# Nanobody design against a bacterial ArsR/SmtB family transcription factor

Target sequence: MLNDNAEARDDAADPLDAIELQEMLLVLGDPVRFKIVKGLARLGEANCTRLDLPVSKSTATHHFQVLRNAGVISTRNEGTARLSTLREREMERRFPGFLKAVLQQQD

Starting nanobody, numbered sequentially along the chain: EVQLVESGGGLVQAGGSLRLSCAASGSISNVRSLGWYRQAPGKQRVVVASIDKYETIEYSNSVKGRFTISRDNAKNTVYLQMNSLKPEDTAVYYCWLLRLDRREYWGQGTQVTVSS

Structure prediction before any mutation:
Amino acid sequence: MLNDNAEARDDAADPLDAIELQEMLLVLGDPVRFKIVKGLARLGEANCTRLDLPVSKSTATHHFQVLRNAGVISTRNEGTARLSTLREREMERRFPGFLKAVLQQQD
Amino acid sequence: EVQLVESGGGLVQAGGSLRLSCAASGSISNVRSLGWYRQAPGKQRVVVASIDKYETIEYSNSVKGRFTISRDNAKNTVYLQMNSLKPEDTAVYYCWLLRLDRREYWGQGTQVTVSS
Repeated sequence: MLNDNAEARDDAADPLDAIELQEMLLVLGDPVRFKIVKGLARLGEANCTRLDLPVSKSTATHHFQVLRNAGVISTRNEGTARLSTLREREMERRFPGFLKAVLQQQD
Repeated sequence: EVQLVESGGGLVQAGGSLRLSCAASGSISNVRSLGWYRQAPGKQRVVVASIDKYETIEYSNSVKGRFTISRDNAKNTVYLQMNSLKPEDTAVYYCWLLRLDRREYWGQGTQVTVSS
């Protein structure tokens, strides 16, 4: 999902417009961040607990912030929960075919 | 509403194989994810294997190399081939489907028991 409030438009630049492919590869190259992205692709929307990450909560929070700053995910509040989603439409617009190529794997 | 019906569970000796099937009452072609979860006695239900909309196949570490997930979209059926079974694979196995709108569907579960 792009934005939790469809009526609001933010004039701020989309970080995806500024990030180059090489930087995006570094962002997704971290094993924890890759696991976050794969989990969100599978679940659609999730909080940190649902993703069952093999790191501390503070470490996980850092990785979510890195993904958010790069424009890979967006996060909304629902009560006390923070729910994140992949910005799939924006990623496909900025980097056509990238998510599928990176996430699709065969053993 | 989608109904999921598992079959193929049973009792098998360690080292043996089983193939689970899950028949869906609707199309499985355009879903967020589909796959298999299992729940051992006294434990939480956990993912075993999944296929997502990007055709990414994932396995839990405990089953990699032994289990294979597949699907037949024409038959609306999902499979789990389980080889080299161990007693720790004993659990109720659930077929799972997550639609793009995030609606979840679960089968009734099929018991797999692996004797030593």

All structures and binding changes here are a computational model's predictions, not experimental observations.

## Round 1: Ile57 to Val, Tyr59 to Ser, Leu98 to Phe

In the binder's CDR2, Ile57 and Tyr59 graze the target's Gln105 and Asp107, respectively. Leu98, in CDR3, rests against the target's helical Leu43. Predicted affinity falls sharply, and the starting design remains the running best. The model cannot place the variant reliably, and the three effects cannot be separated here.

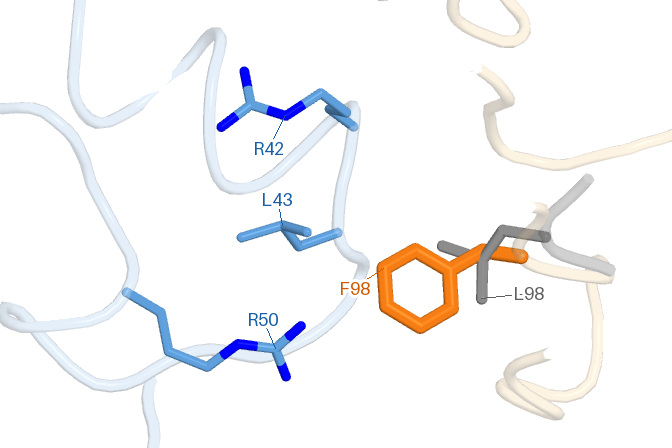
Leu98 to Phe near target Arg42, Leu43 and Arg50, with the old side chain gray, the new one orange and the target's residues blue. The close-ups each come from a single predicted structure, whose polar contacts are dashed; a bond that most other predictions lack is treated as absent in the text.

## Round 2: Arg102 to Gly

Arg102 in CDR3 lies against the target's Glu45 and forms a salt bridge with it, but also sits near the target's positively charged Arg76. Predicted binding is improved, and this becomes the running best. Gly102 makes no lasting contact, while the binder's Asp52 now packs against target Arg42. Relief of charge repulsion may outweigh the lost salt bridge.

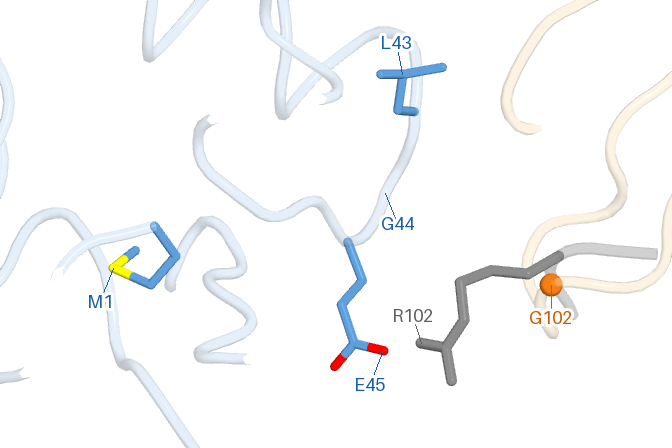
Arg102 to Gly beside target Leu43, Gly44 and Glu45.

## Round 3: Ser33 to Gly, Ser50 to Asp, Tyr54 to Phe

Ser33 in CDR1 touches the target's Arg42 and hydrogen-bonds to its backbone, while Ser50 in CDR2 only brushes it. Tyr54, also in CDR2, nestles among target Ala41, Glu88, Leu99, Lys100 and Leu103, hydrogen-bonding to Glu88.

Predicted affinity is far lower than for the running best, and no dependable pose emerges. Removing the hydrogen-bonding hydroxyls at 33 and 54 could contribute.

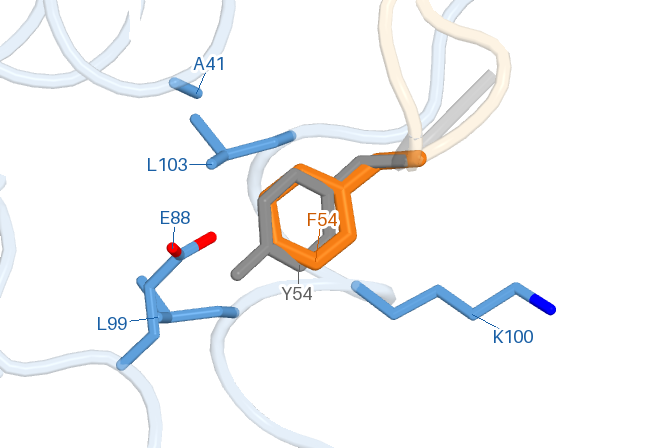
Tyr54 to Phe, overlaid on the earlier design's pose, among target Ala41, Glu88, Leu99, Lys100 and Leu103.

## Round 4: Ser50 to Tyr, Thr56 to Ile, Tyr59 to His

Within CDR2, Ser50 lightly touches the target's Arg42, Thr56 hydrogen-bonds to the backbone of target Leu103, and Tyr59 has no stable contact. The set is predicted to weaken binding greatly and is dropped.

Tyr50 packs against target Arg42 and Leu43, Ile56 meets target Arg42, Gln104 and Gln106, and His59 stays unengaged. Despite some gains elsewhere, the binder's Tyr54 loses its contact with target Ala41 and its hydrogen bond to Glu88. The bulkier side chains may push the loop out of position.

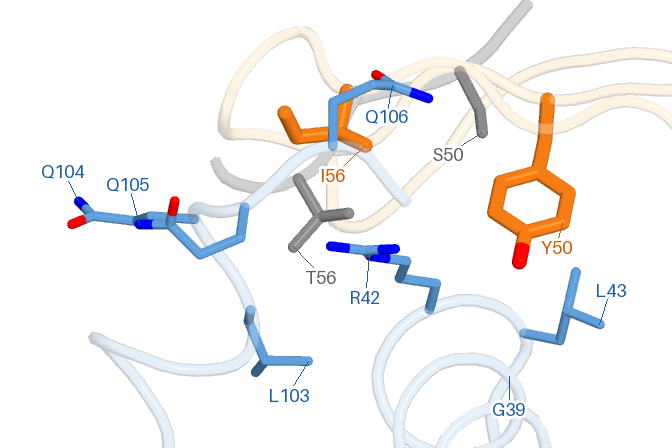
Thr56 to Ile and Ser50 to Tyr near target Arg42, Leu43, Leu103, Gln104 and Gln106.

## Round 5: Ile57 to Asn

Ile57 skims Gln106 and Asp107 at the target's C-terminus. With Asn, predicted affinity is lower, so Ile stays. Asn57 has no persistent contact. The binder's Tyr54 gains a backbone hydrogen bond to target Gln104 but leaves Leu99, and its Asp52 leaves target Arg42. Ile may help seat CDR2.

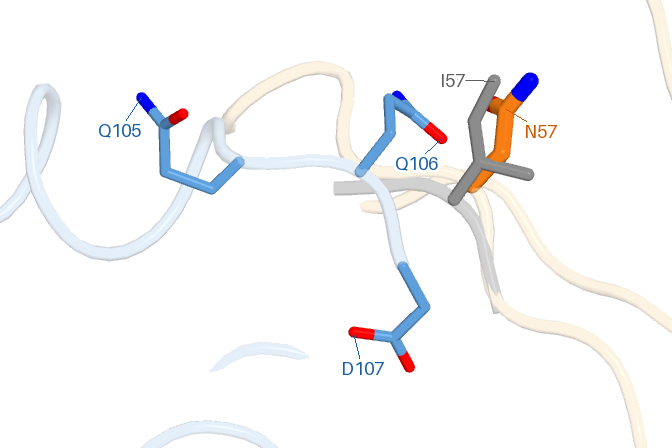
Ile57 to Asn beside target Gln105, Gln106 and Asp107.

## Round 6: Ser33 to Gly

Ser33 sits against the target's Arg42 and hydrogen-bonds to its backbone. Predicted binding is greatly reduced, and Ser is retained. No reliable complex is modelled, probably because glycine removes the hydroxyl and loosens CDR1. This substitution alone could account for round 3.

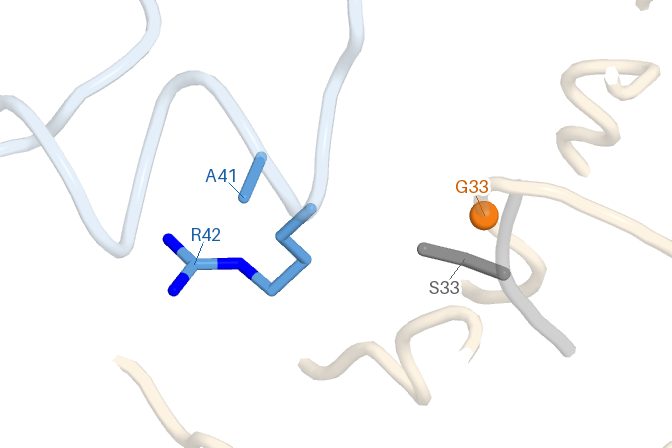
Ser33 to Gly beside target Ala41 and Arg42.

## Round 7: Arg103 to Lys

The binder's Arg103, in CDR3, has no regular partner on the target. Predicted binding is essentially unchanged, and the running best stands. Lys103 is equally unengaged, as expected of a charge-preserving swap outside the interface.

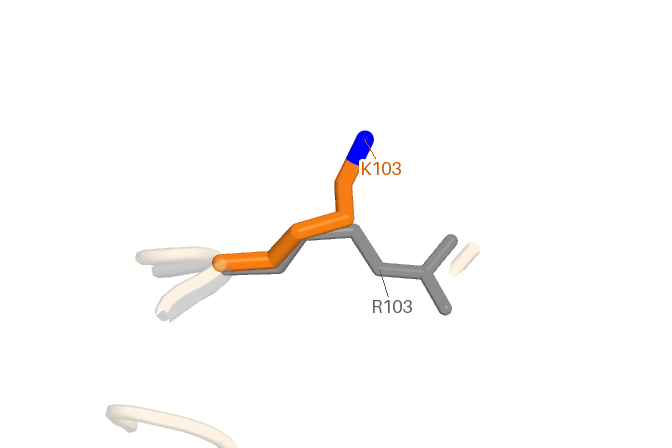
Arg103 to Lys, with no target residue close enough to draw.

## Round 8: Leu98 to Phe

Leu98 makes a hydrophobic contact with the target's Leu43. Predicted affinity falls steeply, so Leu is kept. The variant has no trustworthy pose, which suggests that a rigid aromatic ring does not fit here. The same problem may underlie round 1.

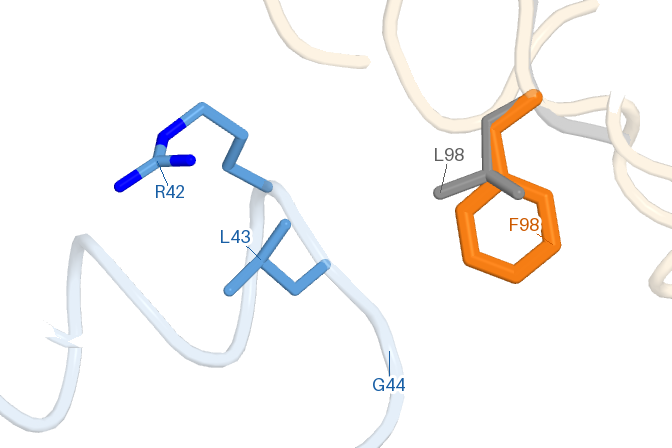
Leu98 to Phe near target Arg42, Leu43 and Gly44.

## Round 9: Lys53 to Ser, Tyr54 to Ala, Thr56 to Val

In CDR2, Lys53 forms a salt bridge with the target's Glu88. Tyr54 hydrogen-bonds to that glutamate from its site by target Ala41, Leu99, Lys100 and Leu103, and Thr56 bonds to the Leu103 backbone.

The variant is far inferior by the score and is discarded. Its placement is uncertain. Losing a charge, a ring and a hydroxyl together plausibly removes much of the loop's grip, though their shares are unknown.

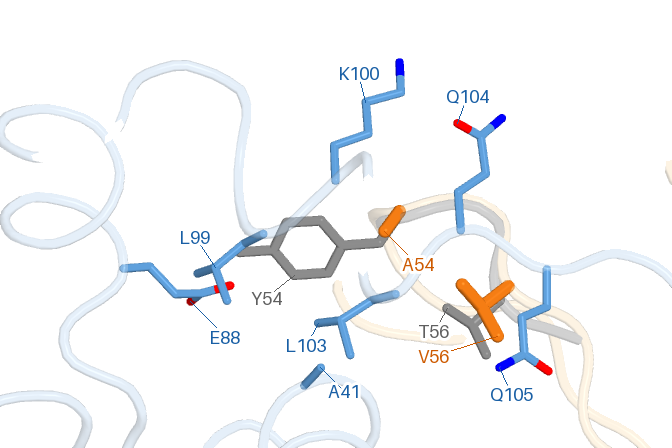
Tyr54 to Ala and Thr56 to Val, overlaid on the earlier design's pose, near target Ala41, Glu88, Leu99 and Leu103.

## Round 10: Glu58 to Asp

Glu58 in CDR2 pairs with the target's helical Lys38. The substitution is predicted to weaken binding and is not kept. Asp58 preserves the salt bridge, and the binder's Thr56 gains contact with target Leu103, but its Asp52 loses contact with target Arg42. Reaching the lysine with a shorter side chain may shift the loop.

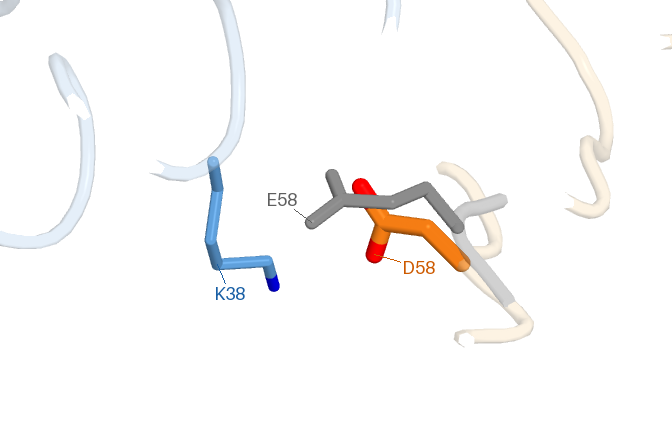
Glu58 to Asp opposite target Lys38.

## Round 11: Arg32 to Glu, Ser50 to Asp, Glu55 to Ser

Arg32 in CDR1 lies along the target's Arg42, Leu43 and Gly44, hydrogen-bonds to the Ala41 backbone and forms a salt bridge with Glu88. In CDR2, Ser50 and Glu55 make only glancing contact with target Arg42 and Gln104, respectively.

Predicted affinity is much lower, leaving the running best in place. The model finds no convincing pose. An acid at 32 would be expected to repel target Glu88, but that substitution is not tested alone.

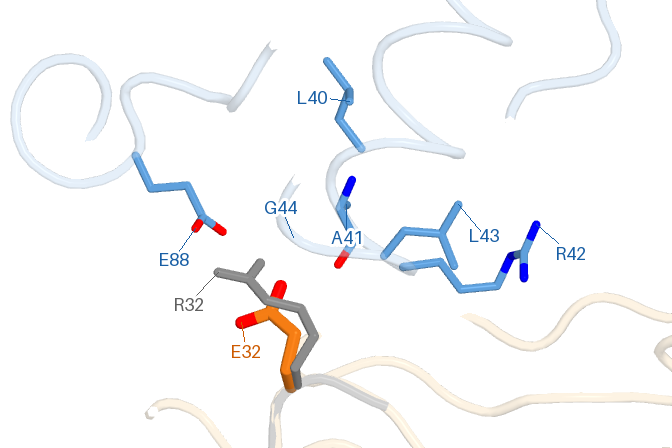
Arg32 to Glu, overlaid on the earlier design's pose, near target Ala41, Arg42, Leu43, Gly44 and Glu88.

## Round 12: Arg32 to Ile, Glu55 to Tyr, Glu58 to Asp

Arg32 bridges the target's Ala41–Gly44 stretch and Glu88, Glu55 brushes target Gln104, and Glu58 pairs with target Lys38. Predicted binding is sharply reduced, and none of the three is kept.

Again the pose is unresolved. Ile cannot supply arginine's polar contacts, a possible cause, although Asp58 is already unfavorable alone and Tyr55 may also contribute.

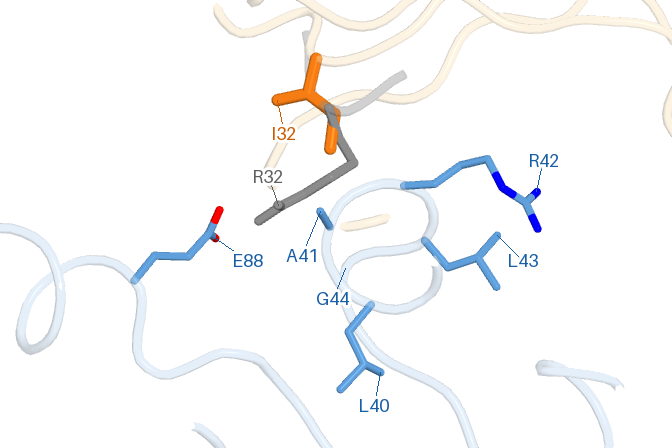
Arg32 to Ile, overlaid on the earlier design's pose, near target Ala41, Arg42, Leu43, Gly44 and Glu88.

## Round 13: Asp52 to Thr

Asp52 in CDR2 rests against the target's Arg42. Predicted affinity rises, making this the running best. Thr52 keeps the contact, and target Arg42 gains a hydrogen bond from the binder's Tyr37 and packing from its Trp96. The binder's Arg32 loses touch with target Leu43. A neutral neighbor may free Arg42 to settle against these aromatic residues.

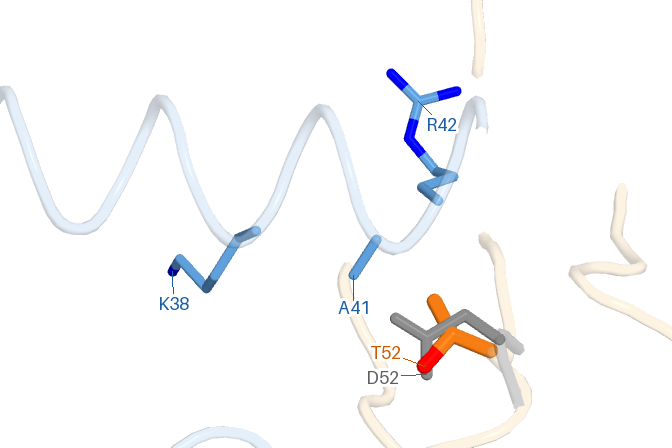
Asp52 to Thr near target Lys38, Ala41 and Arg42.

## Round 14: Leu34 to Val, Thr52 to Asp, Thr56 to Ala

Leu34 in CDR1 has no consistent target contact. Thr52 lies against the target's Arg42, and Thr56 hydrogen-bonds to the backbone of target Leu103. The combination is predicted to strengthen binding and becomes the running best, with Asp restored at 52.

Val34 remains out of contact, Asp52 grazes target Ala41 and Arg42, and Ala56 grazes target Leu103 and Gln105. The binder's Arg32 regains target Leu43, while its Ile57 loses a backbone hydrogen bond to target Gln105. These contacts do not explain the gain, and no single substitution can be credited.

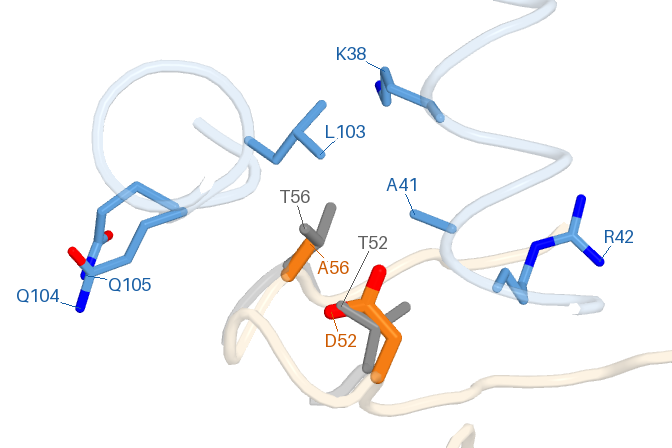
Thr56 to Ala and Thr52 to Asp near target Ala41, Arg42, Leu103 and Gln105.

## Round 15: Ser33 to Gly

In the current running best, Ser33 still hydrogen-bonds to the backbone of target Arg42. Predicted affinity falls heavily, so Ser stays. As in round 6, the binder cannot be placed with confidence, suggesting that this bond matters in both backgrounds.

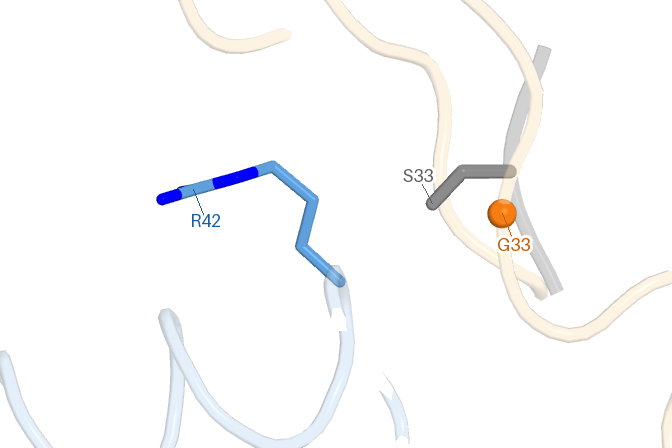
Ser33 to Gly beside target Arg42.

## Round 16: Glu104 to Asn

Glu104 in CDR3, salt-bridged to the target's Arg50 in the starting design, now only just reaches it. Predicted binding is reduced, and Glu is retained. Asn104 makes no sustained contact. Opposite charges attract even without close packing, which may explain the preference.

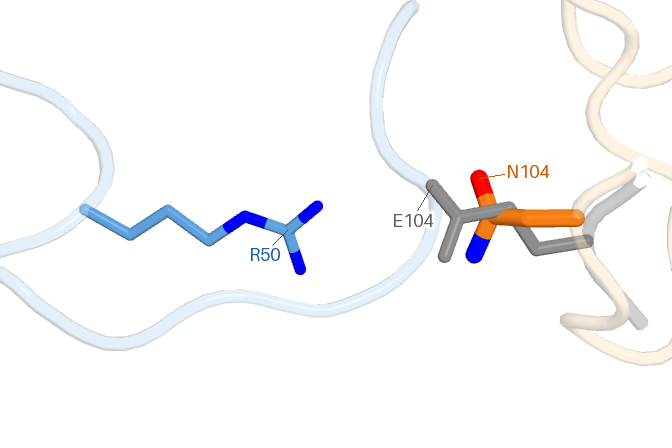
Glu104 to Asn opposite target Arg50.

## Round 17: Asp52 to Glu

Asp52 lightly touches the target's Ala41 and Arg42. Predicted affinity is far lower with Glu, and the running best is unchanged. No credible pose is found. Since Asp and Thr are both accommodated, the longer side chain probably crowds this spot.

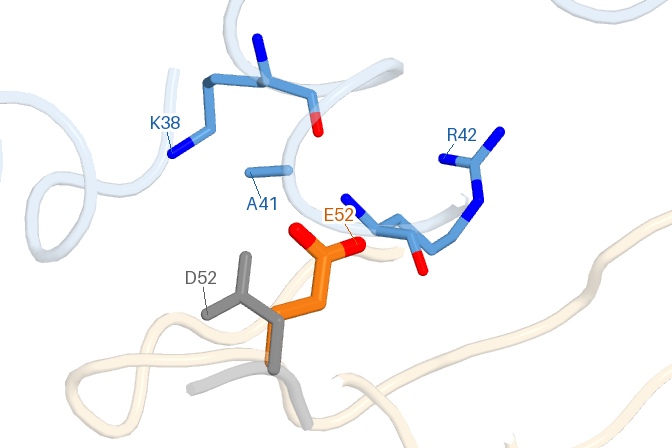
Asp52 to Glu near target Lys38, Ala41 and Arg42.

## The final design and what the target wants

The overall best comes from round 14 and differs from the start by Leu34 to Val, Thr56 to Ala and Arg102 to Gly. Its predicted affinity is far higher, and its interface is modelled with confidence.

Final sequence: EVQLVESGGGLVQAGGSLRLSCAASGSISNVRSVGWYRQAPGKQRVVVASIDKYEAIEYSNSVKGRFTISRDNAKNTVYLQMNSLKPEDTAVYYCWLLRLDGREYWGQGTQVTVSS

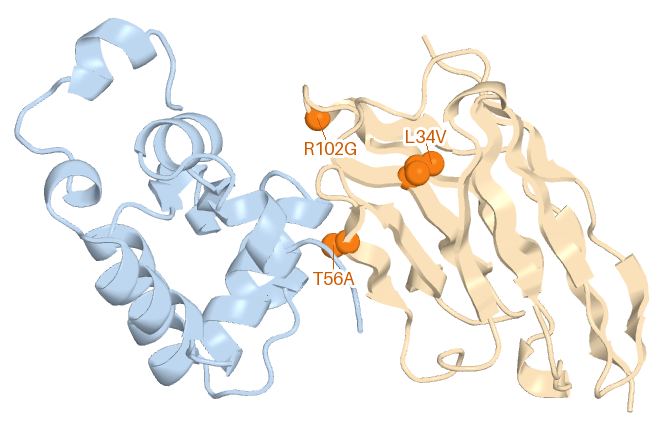
The final complex, with the target pale blue, the binder pale orange and side chains that differ from the start as orange spheres.

The predictions favor a binder that grips the target's Ala41–Gly44 stretch and Glu88. Ser33 supplies a hydrogen bond to the target's Arg42 backbone, while Leu98 and Trp96 cover target Leu43. Positive side chains at binder positions 32 and 53 pair with Glu88, and Tyr54 adds a hydroxyl for that glutamate and a ring for target Ala41, Leu99, Lys100 and Leu103. Support for these last three binder positions rests on contacts and combined substitutions only.

Around this core, the predictions favor Glu58 facing target Lys38, Glu104 near target Arg50, hydrophobic Ile57 by target Gln106, a short side chain at 52, and Gly over Arg at 102. They disfavor Gly33, Phe98 and Glu52 most strongly, followed by Asn57, Asp58 and Asn104. Additional contacts are a poor trade if they appear to unseat the core.